Student: The target is general stress protein CsbD from Bacteriovorax sp.: MSTEQHHVSWESVKNKIMHKWKKFEDSDIESMKEDLGMLSEKLQSLYSYPKSKADQEMKEFRTTLEEKPKHH

The starting antibody Fv, numbered sequentially along each chain, is: VH: QVQLEQSGAEVKKPGSSVKVSCKASGPDFDVGPLSWVRQAPGQGLEWMGRIFTLRGRTNYAQKFQGRVTFTADKSTATSYMELRSLKSEDTAVYYCARGVNPVYPLGLEVWGLGTTVTVSS VL: DIVMTQSPLSLPVIPGEPASISCRSSQSLLDSYGYTELDWYLQKPGQSPQLLIYLASKRASGVPDRFSGSGSGTDFTLTISRVEAEDVGVYYCLQVLDKTPLTFGGGTKLEIK

Co-folded model of the target and the binder:
């Protein structure tokens, strides 16, 4: 699969996080700006995910941000 | 487009300090931390450290620990690098650079034009 | 700190021919998410550095497809399939692991024969 490089807006990232993980508050999401890697840590604390699951969710989420949507 | 505007060239005496500014503009300019990188004449690039501008957290390269201070003013989107106790070896071009893509925020995608600092007696 | 070693230090080329630049790290650049945190930058004469390649193999926006990055672990290569005159400058690799100070390689000067 060919992956196009695309500049992703923060608003788009924020909306995707809010859609997928309803427990996060705006303050949690804003704290991840500049440091999106914190998502794995917050999944462990707020969703009680084991570290391995939180890391896998972060990897999968980051991958979805790098791809163009299929639908318009 | 994100742009980084740096302050103008400086000529300093040994033992003094210099403070270089870096003003960011453009959408999503603050999705990655701001790094400071210097380059002495004829030499390679040297990472000095970074600041996470929204929360003020800093990481300094060991060589500069104790001599450099990074600050950020969120209201003006302007960050500063202050280097103290200047020596002739500190003569260099000083760059600010930051990531502007939330999925790869730690890379150095956007660079300022550099600020020449000359330290001479 | 992670030591980044580039070779060669100087690389004279004839336009139209391929070029290859090596970068080696003193430890693995694979992060806990499975990404290889290695960037390549070009500094053209008199200019600021510009990002060419990130995550070892991904081209930054606007970078021509004659530039490619490869490698994993500790050994990395930047390849230019057909060198053009505008490609002259100094190439730097950079490791971007989150938990360590960032470190540049020493640079490789690409110049026209």
């Amino acid at each position: 699969m060919s992956t196009e490089q695309h500049h992703v807006s923060w608003e788009s990232v924020k909306n995707k996080i809010m859609h997928k993980w309803k427990k996060f508050e705006d303050s949690d999401i804003e704290s991840m700006k500049e440091d999106l890697g914190m998502l794995s840590e917050k999944l462990q604390s707020l969703y009680s995910y084991p570290k391995s699951k939180a890391d896998q969710e972060m990897k999968e989420f980051r991958t979805t941000l790098e791809e163009k949507p299929k639908h318009h | 487009q994100v742009q980084l505007e740096q302050s103008g060239a400086e000529v300093k005496k040994p033992g003094s300090s210099v403070k270089v500014s870096c003003k960011a503009s453009g959408p999503d300019f603050d999705v990655g931390p701001l790094s400071w990188v210097r380059q002495a004449p004829g030499q390679g690039l040297e990472w000095m450290g970074r600041i996470f501008t929204l929360r003020g957290r800093t990481n300094y390269a060991q060589k500069f620990q104790g001599r450099v201070t990074f600050t950020a003013d969120k209201s003006t989107a302007t960050s500063y690098m202050e280097l103290r106790s200047l020596k002739s070896e500190d003569t260099a071009v000083y760059y600010c650079a930051r990531g502007v893509n939330p999925v790869y925020p730690l890379g150095l995608e956007v660079w300022g034009l550099g600020t020449t600092v000359t330290v001479s007696s | 700190d992670i030591v980044m070693t580039q070779s060669p230090l100087s690389l004279p080329v004839i336009p139209g021919e391929p070029a290859s630049i090596s970068c080696r790290s003193s430890q693995s650049l694979l992060d806990s998410y499975g990404y290889t945190e290695l960037d390549w930058y070009l500094q053209k004469p008199g200019q600021s550095p510009q990002l060419l390649i990130y995550l070892a193999s991904k081209r930054a926006s606007g970078v021509p497809d004659r530039f490619s990055g490869s490698g994993s672990g500790t050994d990395f290569t930047l390849t230019i399939s057909r060198v053009e005159a505008e490609d002259v400058g100094v190439y730097y690799c950079l490791q971007v692991l989150d938990k360590t100070p960032l470190t540049f390689g020493g640079g490789t000067k690409l110049e026209i024969k």

Tutor: Every structure and outcome here comes from computational prediction, not from an experiment.

Student: What does VH Asp28Thr/Val100His with VL Leu55Gln do?

Tutor: It gives a poorer predicted binder than the start. VH Asp28 in CDR-H1 and Val100 in CDR-H3 originally hydrogen-bond to target Trp10 and His7, while VL Leu55 only grazes target Arg62 and Glu66. Threonine may not reproduce aspartate's bond to the Trp10 backbone, but the candidate cannot be placed reliably, so the cause stays open.

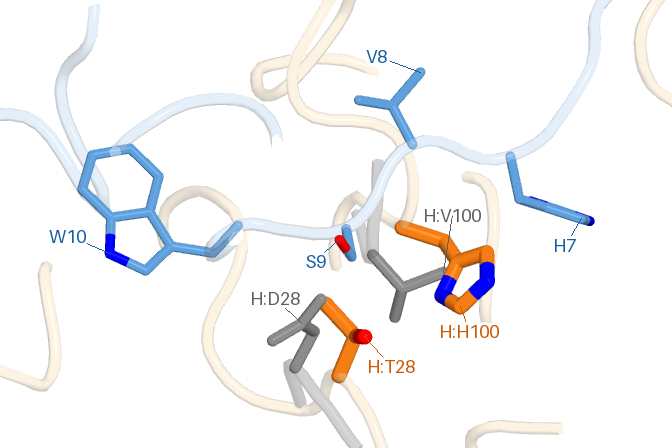
VH Asp28Thr/Val100His near target His7 to Trp10, with old side chains gray, new ones orange and target residues blue. The close-ups each come from a single predicted structure, whose polar contacts are dashed; some don't hold up in repeat predictions, and the text doesn't count them.

Student: What about VH Gly32Ala/Phe52Arg with VL Tyr33Glu?

Tutor: This is also a poorer predicted binder than the start, with no dependable pose. VH Phe52 originally rests against target Glu34, and VL Tyr33 against target Asp55 and Met58. Both rings give way to charges, and the new glutamate may repel Asp55.

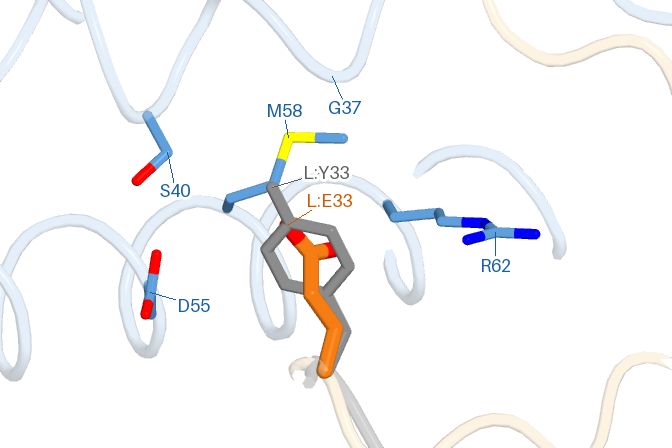
VL Tyr33Glu, overlaid on the earlier pose, near target Asp55 and Met58.

Student: And VH Arg55Ser/Leu106Phe?

Tutor: That is a better predicted binder and becomes the current lead. In CDR-H2, Ser55 gives up arginine's faint contacts with target Ser31 and Met38. In CDR-H3, Phe106 lies against target Asp35, where leucine has no lasting contact. VH Val31 and Pro33 also gain packing against target Trp10 and Glu34. The broad ring may fill a gap, though neither edit is tested alone.

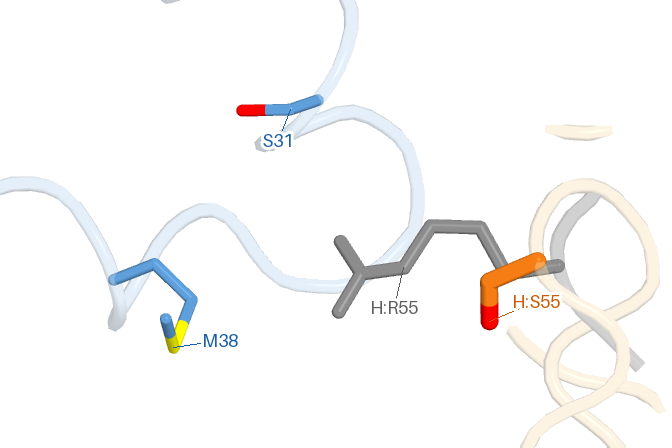
VH Arg55Ser beside target Ser31 and Met38.

Student: How does that lead respond to VH Val103Thr with VL Ser57Lys?

Tutor: The result is a much poorer predicted binder, with an uncertain pose. In the lead, VH Val103 sits against Leu65 and Glu66 on a target helix, while VL Ser57 makes no consistent contact. Threonine has valine's shape, but its hydroxyl may suit the greasy Leu65 less well. The added lysine could matter too.

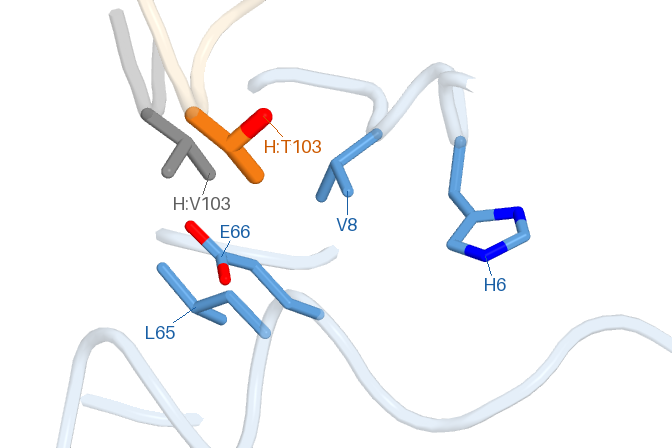
VH Val103Thr, overlaid on the earlier pose, near target Leu65 and Glu66.

Student: What comes of VH Leu54Phe/Arg98Gly with VL Tyr33Arg?

Tutor: A much poorer predicted binder, which cannot be positioned confidently. The current lead holds target Glu34 with VH Leu54 and a salt bridge from VH Arg98, a bridge glycine cannot make. Replacing VL Tyr33 also removes the ring against target Met58 and the hydroxyl near the target's Gly37 backbone. Any of these could contribute.

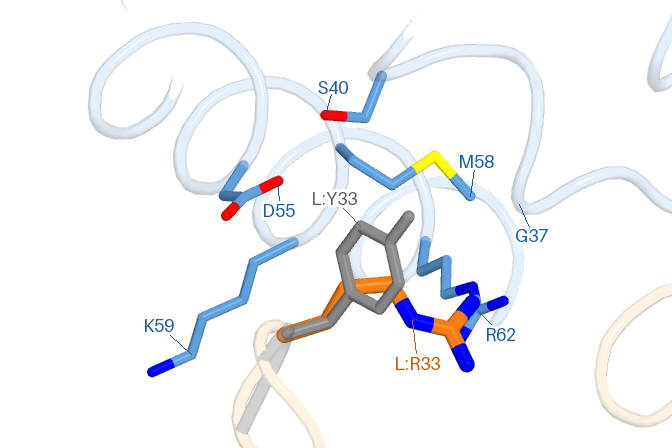
VL Tyr33Arg, overlaid on the earlier pose, near target Gly37, Asp55 and Met58.

Student: How about VH Gly32Ser/Arg57Lys?

Tutor: Predicted binding is much poorer. In the lead, VH Gly32 lies just beside target Glu34, and VH Arg57 forms a salt bridge with target Asp35. Serine may crowd the loop, and lysine keeps the charge but changes its reach. There is no trustworthy pose to settle which matters.

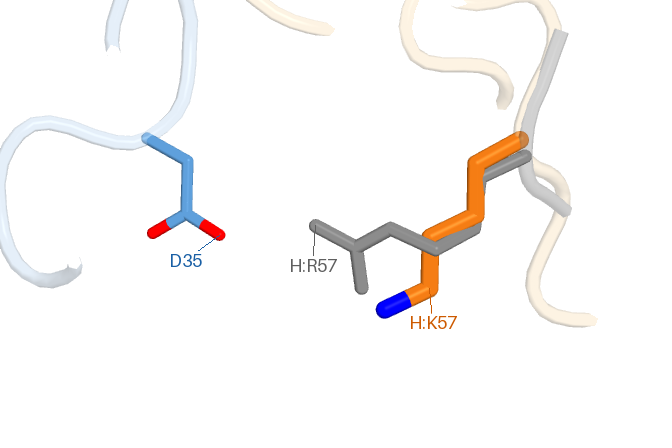
VH Arg57Lys, overlaid on the earlier pose, beside target Asp35.

Student: What happens with VH Asp30Arg/Pro102Asp?

Tutor: It is a much poorer predicted binder, and its placement is unresolved. VH Asp30 pairs with target Lys33, so arginine would turn attraction into repulsion. VH Pro102 nestles against target Val8, Trp10 and Val13, a hydrophobic patch where a charged aspartate is probably costly to bury.

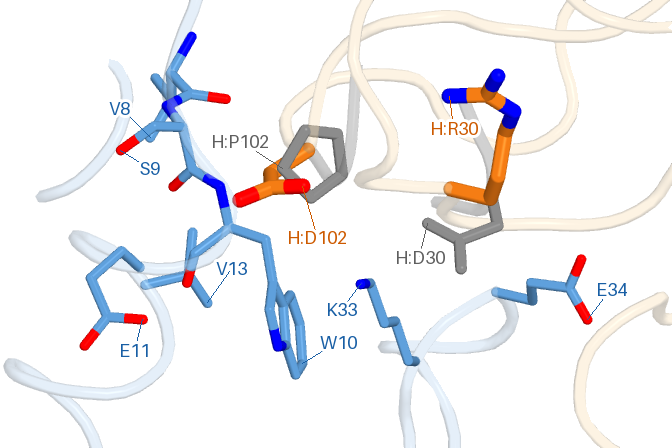
VH Asp30Arg/Pro102Asp, overlaid on the earlier pose, near target Val8, Trp10, Val13 and Lys33.

Student: And VH Asp28Ser/Gly32Leu with VL Tyr54Ser?

Tutor: Again the predicted binder is much poorer, without a reliable pose. VH Ser28 may be too short to reach the target's Trp10 backbone as aspartate does, and VH Leu32 may be too bulky beside target Glu34. The VL framework also loses the ring that leans on target Gln5.

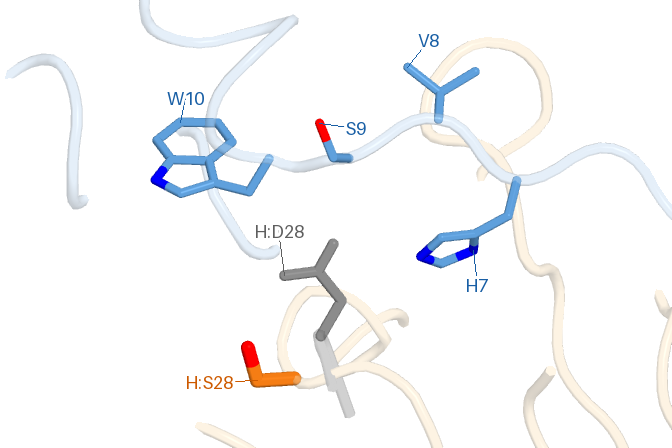
VH Asp28Ser near target His7 to Trp10.

Student: Where does VH Asp30Phe/Leu54Val with VL Ser32Thr land?

Tutor: It is a poorer predicted binder than the current lead. Phenylalanine cannot keep the salt bridge from VH Asp30 to target Lys33, and valine may cover target Lys33 and Glu34 less fully than leucine. VL Ser32 only skims target Lys51 and Asp55. These are inferences from the lead, since the new pose is uncertain.

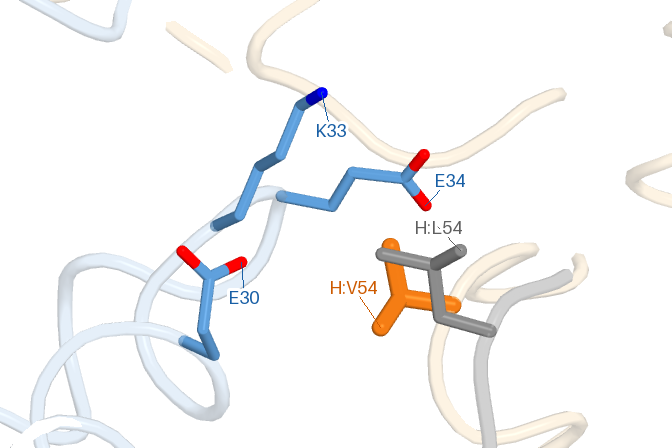
VH Leu54Val near target Glu30, Lys33 and Glu34.

Student: What of VH Phe52Tyr/Phe106Tyr with VL Tyr33Arg?

Tutor: These edits make a poorer predicted binder, with no settled placement. In the lead, both VH phenylalanines meet target Asp35, with Phe52 also against Glu34, and extra hydroxyls may not fit there. VL Tyr33 again loses its ring, so the hydroxyls cannot be singled out.

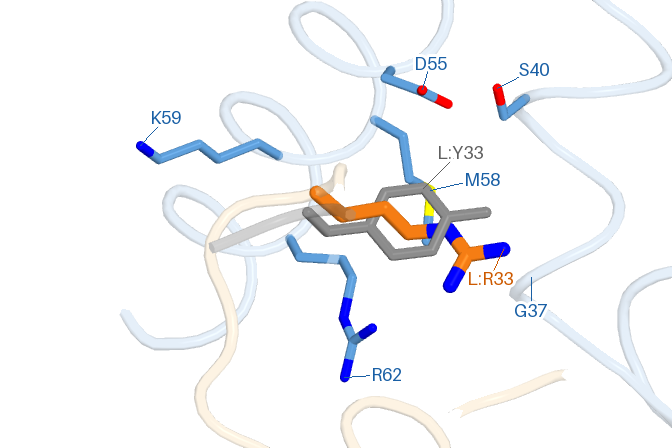
VL Tyr33Arg near target Asp55, Met58, Lys59 and Arg62.

Student: How does VH Phe29Ala/Leu108Met with VL Pro101Ala fare?

Tutor: It is a better predicted binder, and all three edits carry forward. None of these positions holds a steady target contact before or after, so the effect is probably indirect, perhaps through loop shape. VH Gly32 gains a backbone-to-backbone hydrogen bond with target Lys33, and VH Ser55 now hydrogen-bonds to target Glu34. In exchange, VH Pro33 and Phe52 lose packing on target Glu34 and Asp35 respectively, and VH Thr53 loses its backbone bond to Glu34.

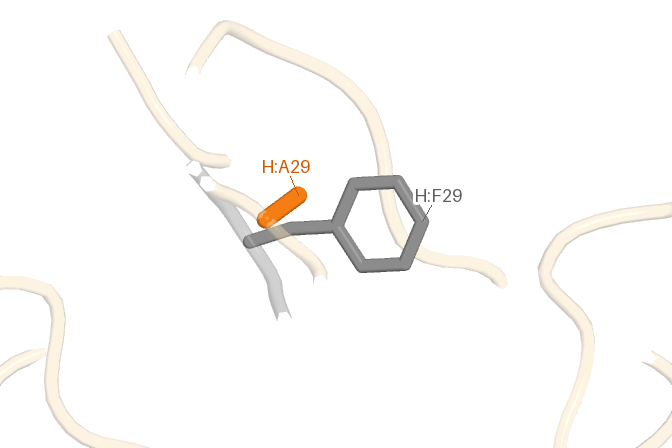
VH Phe29Ala, with no target residue close enough to draw.

Student: What does VH Pro102Leu/Glu109Thr do from there?

Tutor: It yields a much poorer predicted binder. VH Leu102 still meets target Trp10 and Val13, and VH position 109 has no stable contact either way. Target Asp35 loses VH Phe106 but gains VH Phe52 and Arg57. The contacts do not explain so large a drop, though proline's rigidity may help shape CDR-H3.

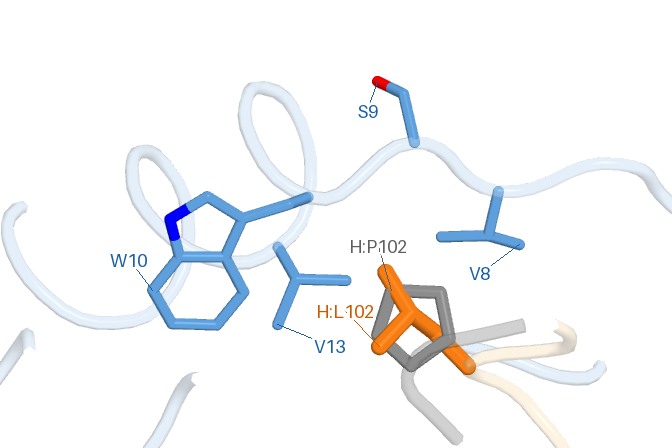
VH Pro102Leu near target Val8, Trp10 and Val13.

Student: And VH Val100Ala/Gly107Leu with VL Ser32Ala?

Tutor: This candidate is a better predicted binder and takes over as the current lead. The edited residues contribute little directly: VH Ala100 brushes target Gln5 and His7 where valine brushes His7, VH Leu107 makes no lasting contact, and VL Ala32 drops serine's faint ones. Nearby, VH Asn101 now packs against target His7, and VH Val103 and Tyr104 replace VL Tyr35 against target Arg62. The edits may together let CDR-H3 settle more closely.

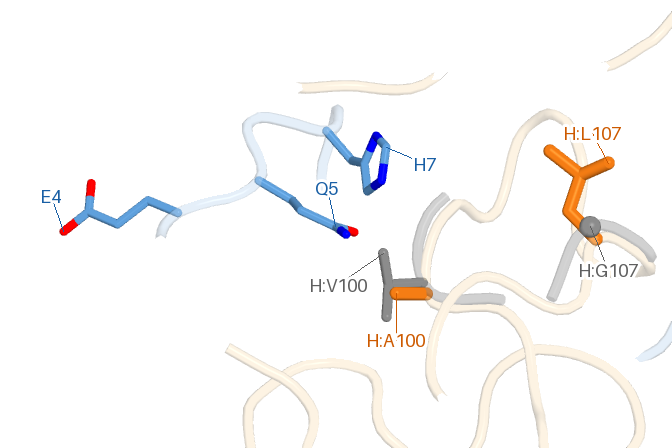
VH Val100Ala/Gly107Leu with target Glu4, Gln5 and His7.

Student: What about VH Leu54Gly/Val103Thr with VL Tyr35Phe?

Tutor: A much poorer predicted binder results. VH Gly54 keeps the backbone bond to target Glu34 but loses leucine's packing on Lys33 and Glu34. VH Thr103 loses target Glu66, and the lead's hydrogen bond from VH Glu109 to target His7 disappears. New contacts, including VL Phe35 against target Lys59, apparently do not compensate.

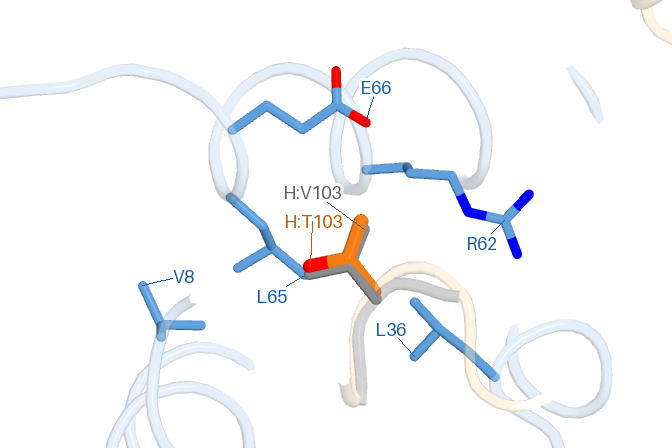
VH Val103Thr near target Arg62, Leu65 and Glu66.

Student: How does VH Ala100Ile/Tyr104Leu with VL Ala32Ser compare?

Tutor: It is a poorer predicted binder. VH Ile100 packs more fully against target Gln5 and His7, but VH Leu104 loses tyrosine's packing on target Arg62 and Glu66 and its hydrogen bond to Glu66. The bonds from VH Val103 to Arg62 and VH Glu109 to His7 also go, while VL position 32 stays disengaged. The lost grip on the helix plausibly outweighs the gain.

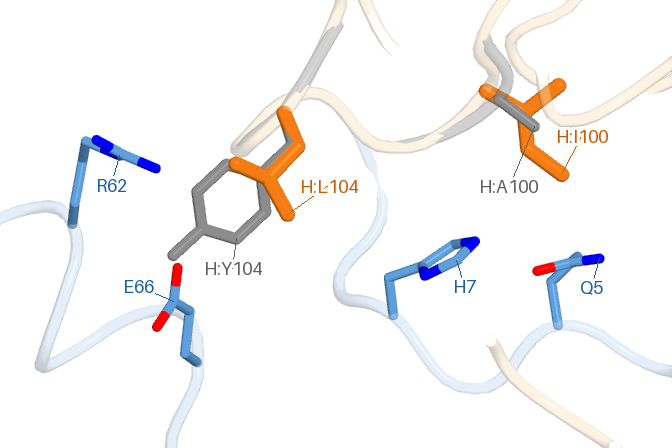
VH Ala100Ile/Tyr104Leu with target Gln5, His7, Arg62 and Glu66.

Student: What happens with VH Phe52Asn/Ala100Pro/Pro102Gly?

Tutor: That makes a much poorer predicted binder, with no credible pose. It removes the ring against target Glu34 and the proline against target Val8, Trp10 and Val13. Moving proline to VH position 100 may also distort CDR-H3.

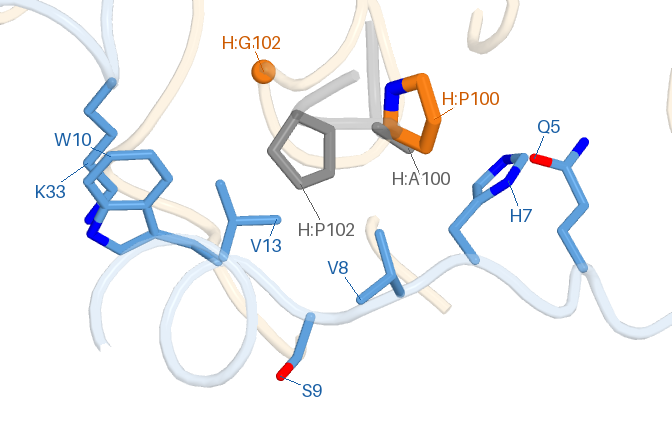
VH Ala100Pro/Pro102Gly, overlaid on the earlier pose, near target His7, Val8, Trp10 and Val13.

Student: Which design is best overall?

Tutor: The one carrying VH Phe29Ala/Arg55Ser/Val100Ala/Leu106Phe/Gly107Leu/Leu108Met and VL Ser32Ala/Pro101Ala. It is a far better predicted binder than the start, with a moderately confident interface. Its sequence is: VH: QVQLEQSGAEVKKPGSSVKVSCKASGPDADVGPLSWVRQAPGQGLEWMGRIFTLSGRTNYAQKFQGRVTFTADKSTATSYMELRSLKSEDTAVYYCARGANPVYPFLMEVWGLGTTVTVSS VL: DIVMTQSPLSLPVIPGEPASISCRSSQSLLDAYGYTELDWYLQKPGQSPQLLIYLASKRASGVPDRFSGSGSGTDFTLTISRVEAEDVGVYYCLQVLDKTALTFGGGTKLEIK

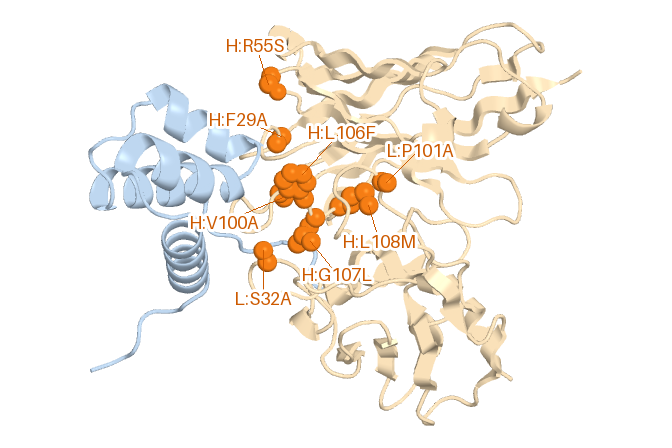
The final complex, with the target pale blue, the binder pale orange and side chains that differ from the start as orange spheres.

Student: So what does this target want from a binder?

Tutor: The predictions favor contact with three patches, although grouped edits leave individual contributions uncertain. Around target Lys33 to Asp35, they favor acidic VH Asp30, small VH Gly32, hydrogen-bonding VH Ser55, and hydrophobic packing from VH Phe52, Leu54 and Phe106. Around target Trp10, they favor rigid, nonpolar VH Pro102, with VH Asp28 bonding to the backbone. Along the target helix from Asp55 to Glu66, they favor nonpolar VH Val103 and tyrosines at VH 104 and VL 33, which both pack and hydrogen-bond.

Candidates fare worse in the predictions when they put charges in place of packing residues, remove salt bridges, enlarge VH Gly32, or replace VH Leu54, Pro102 or Val103. The predicted gains come from keeping those anchors and editing neighboring loop positions that initially have little or no target contact.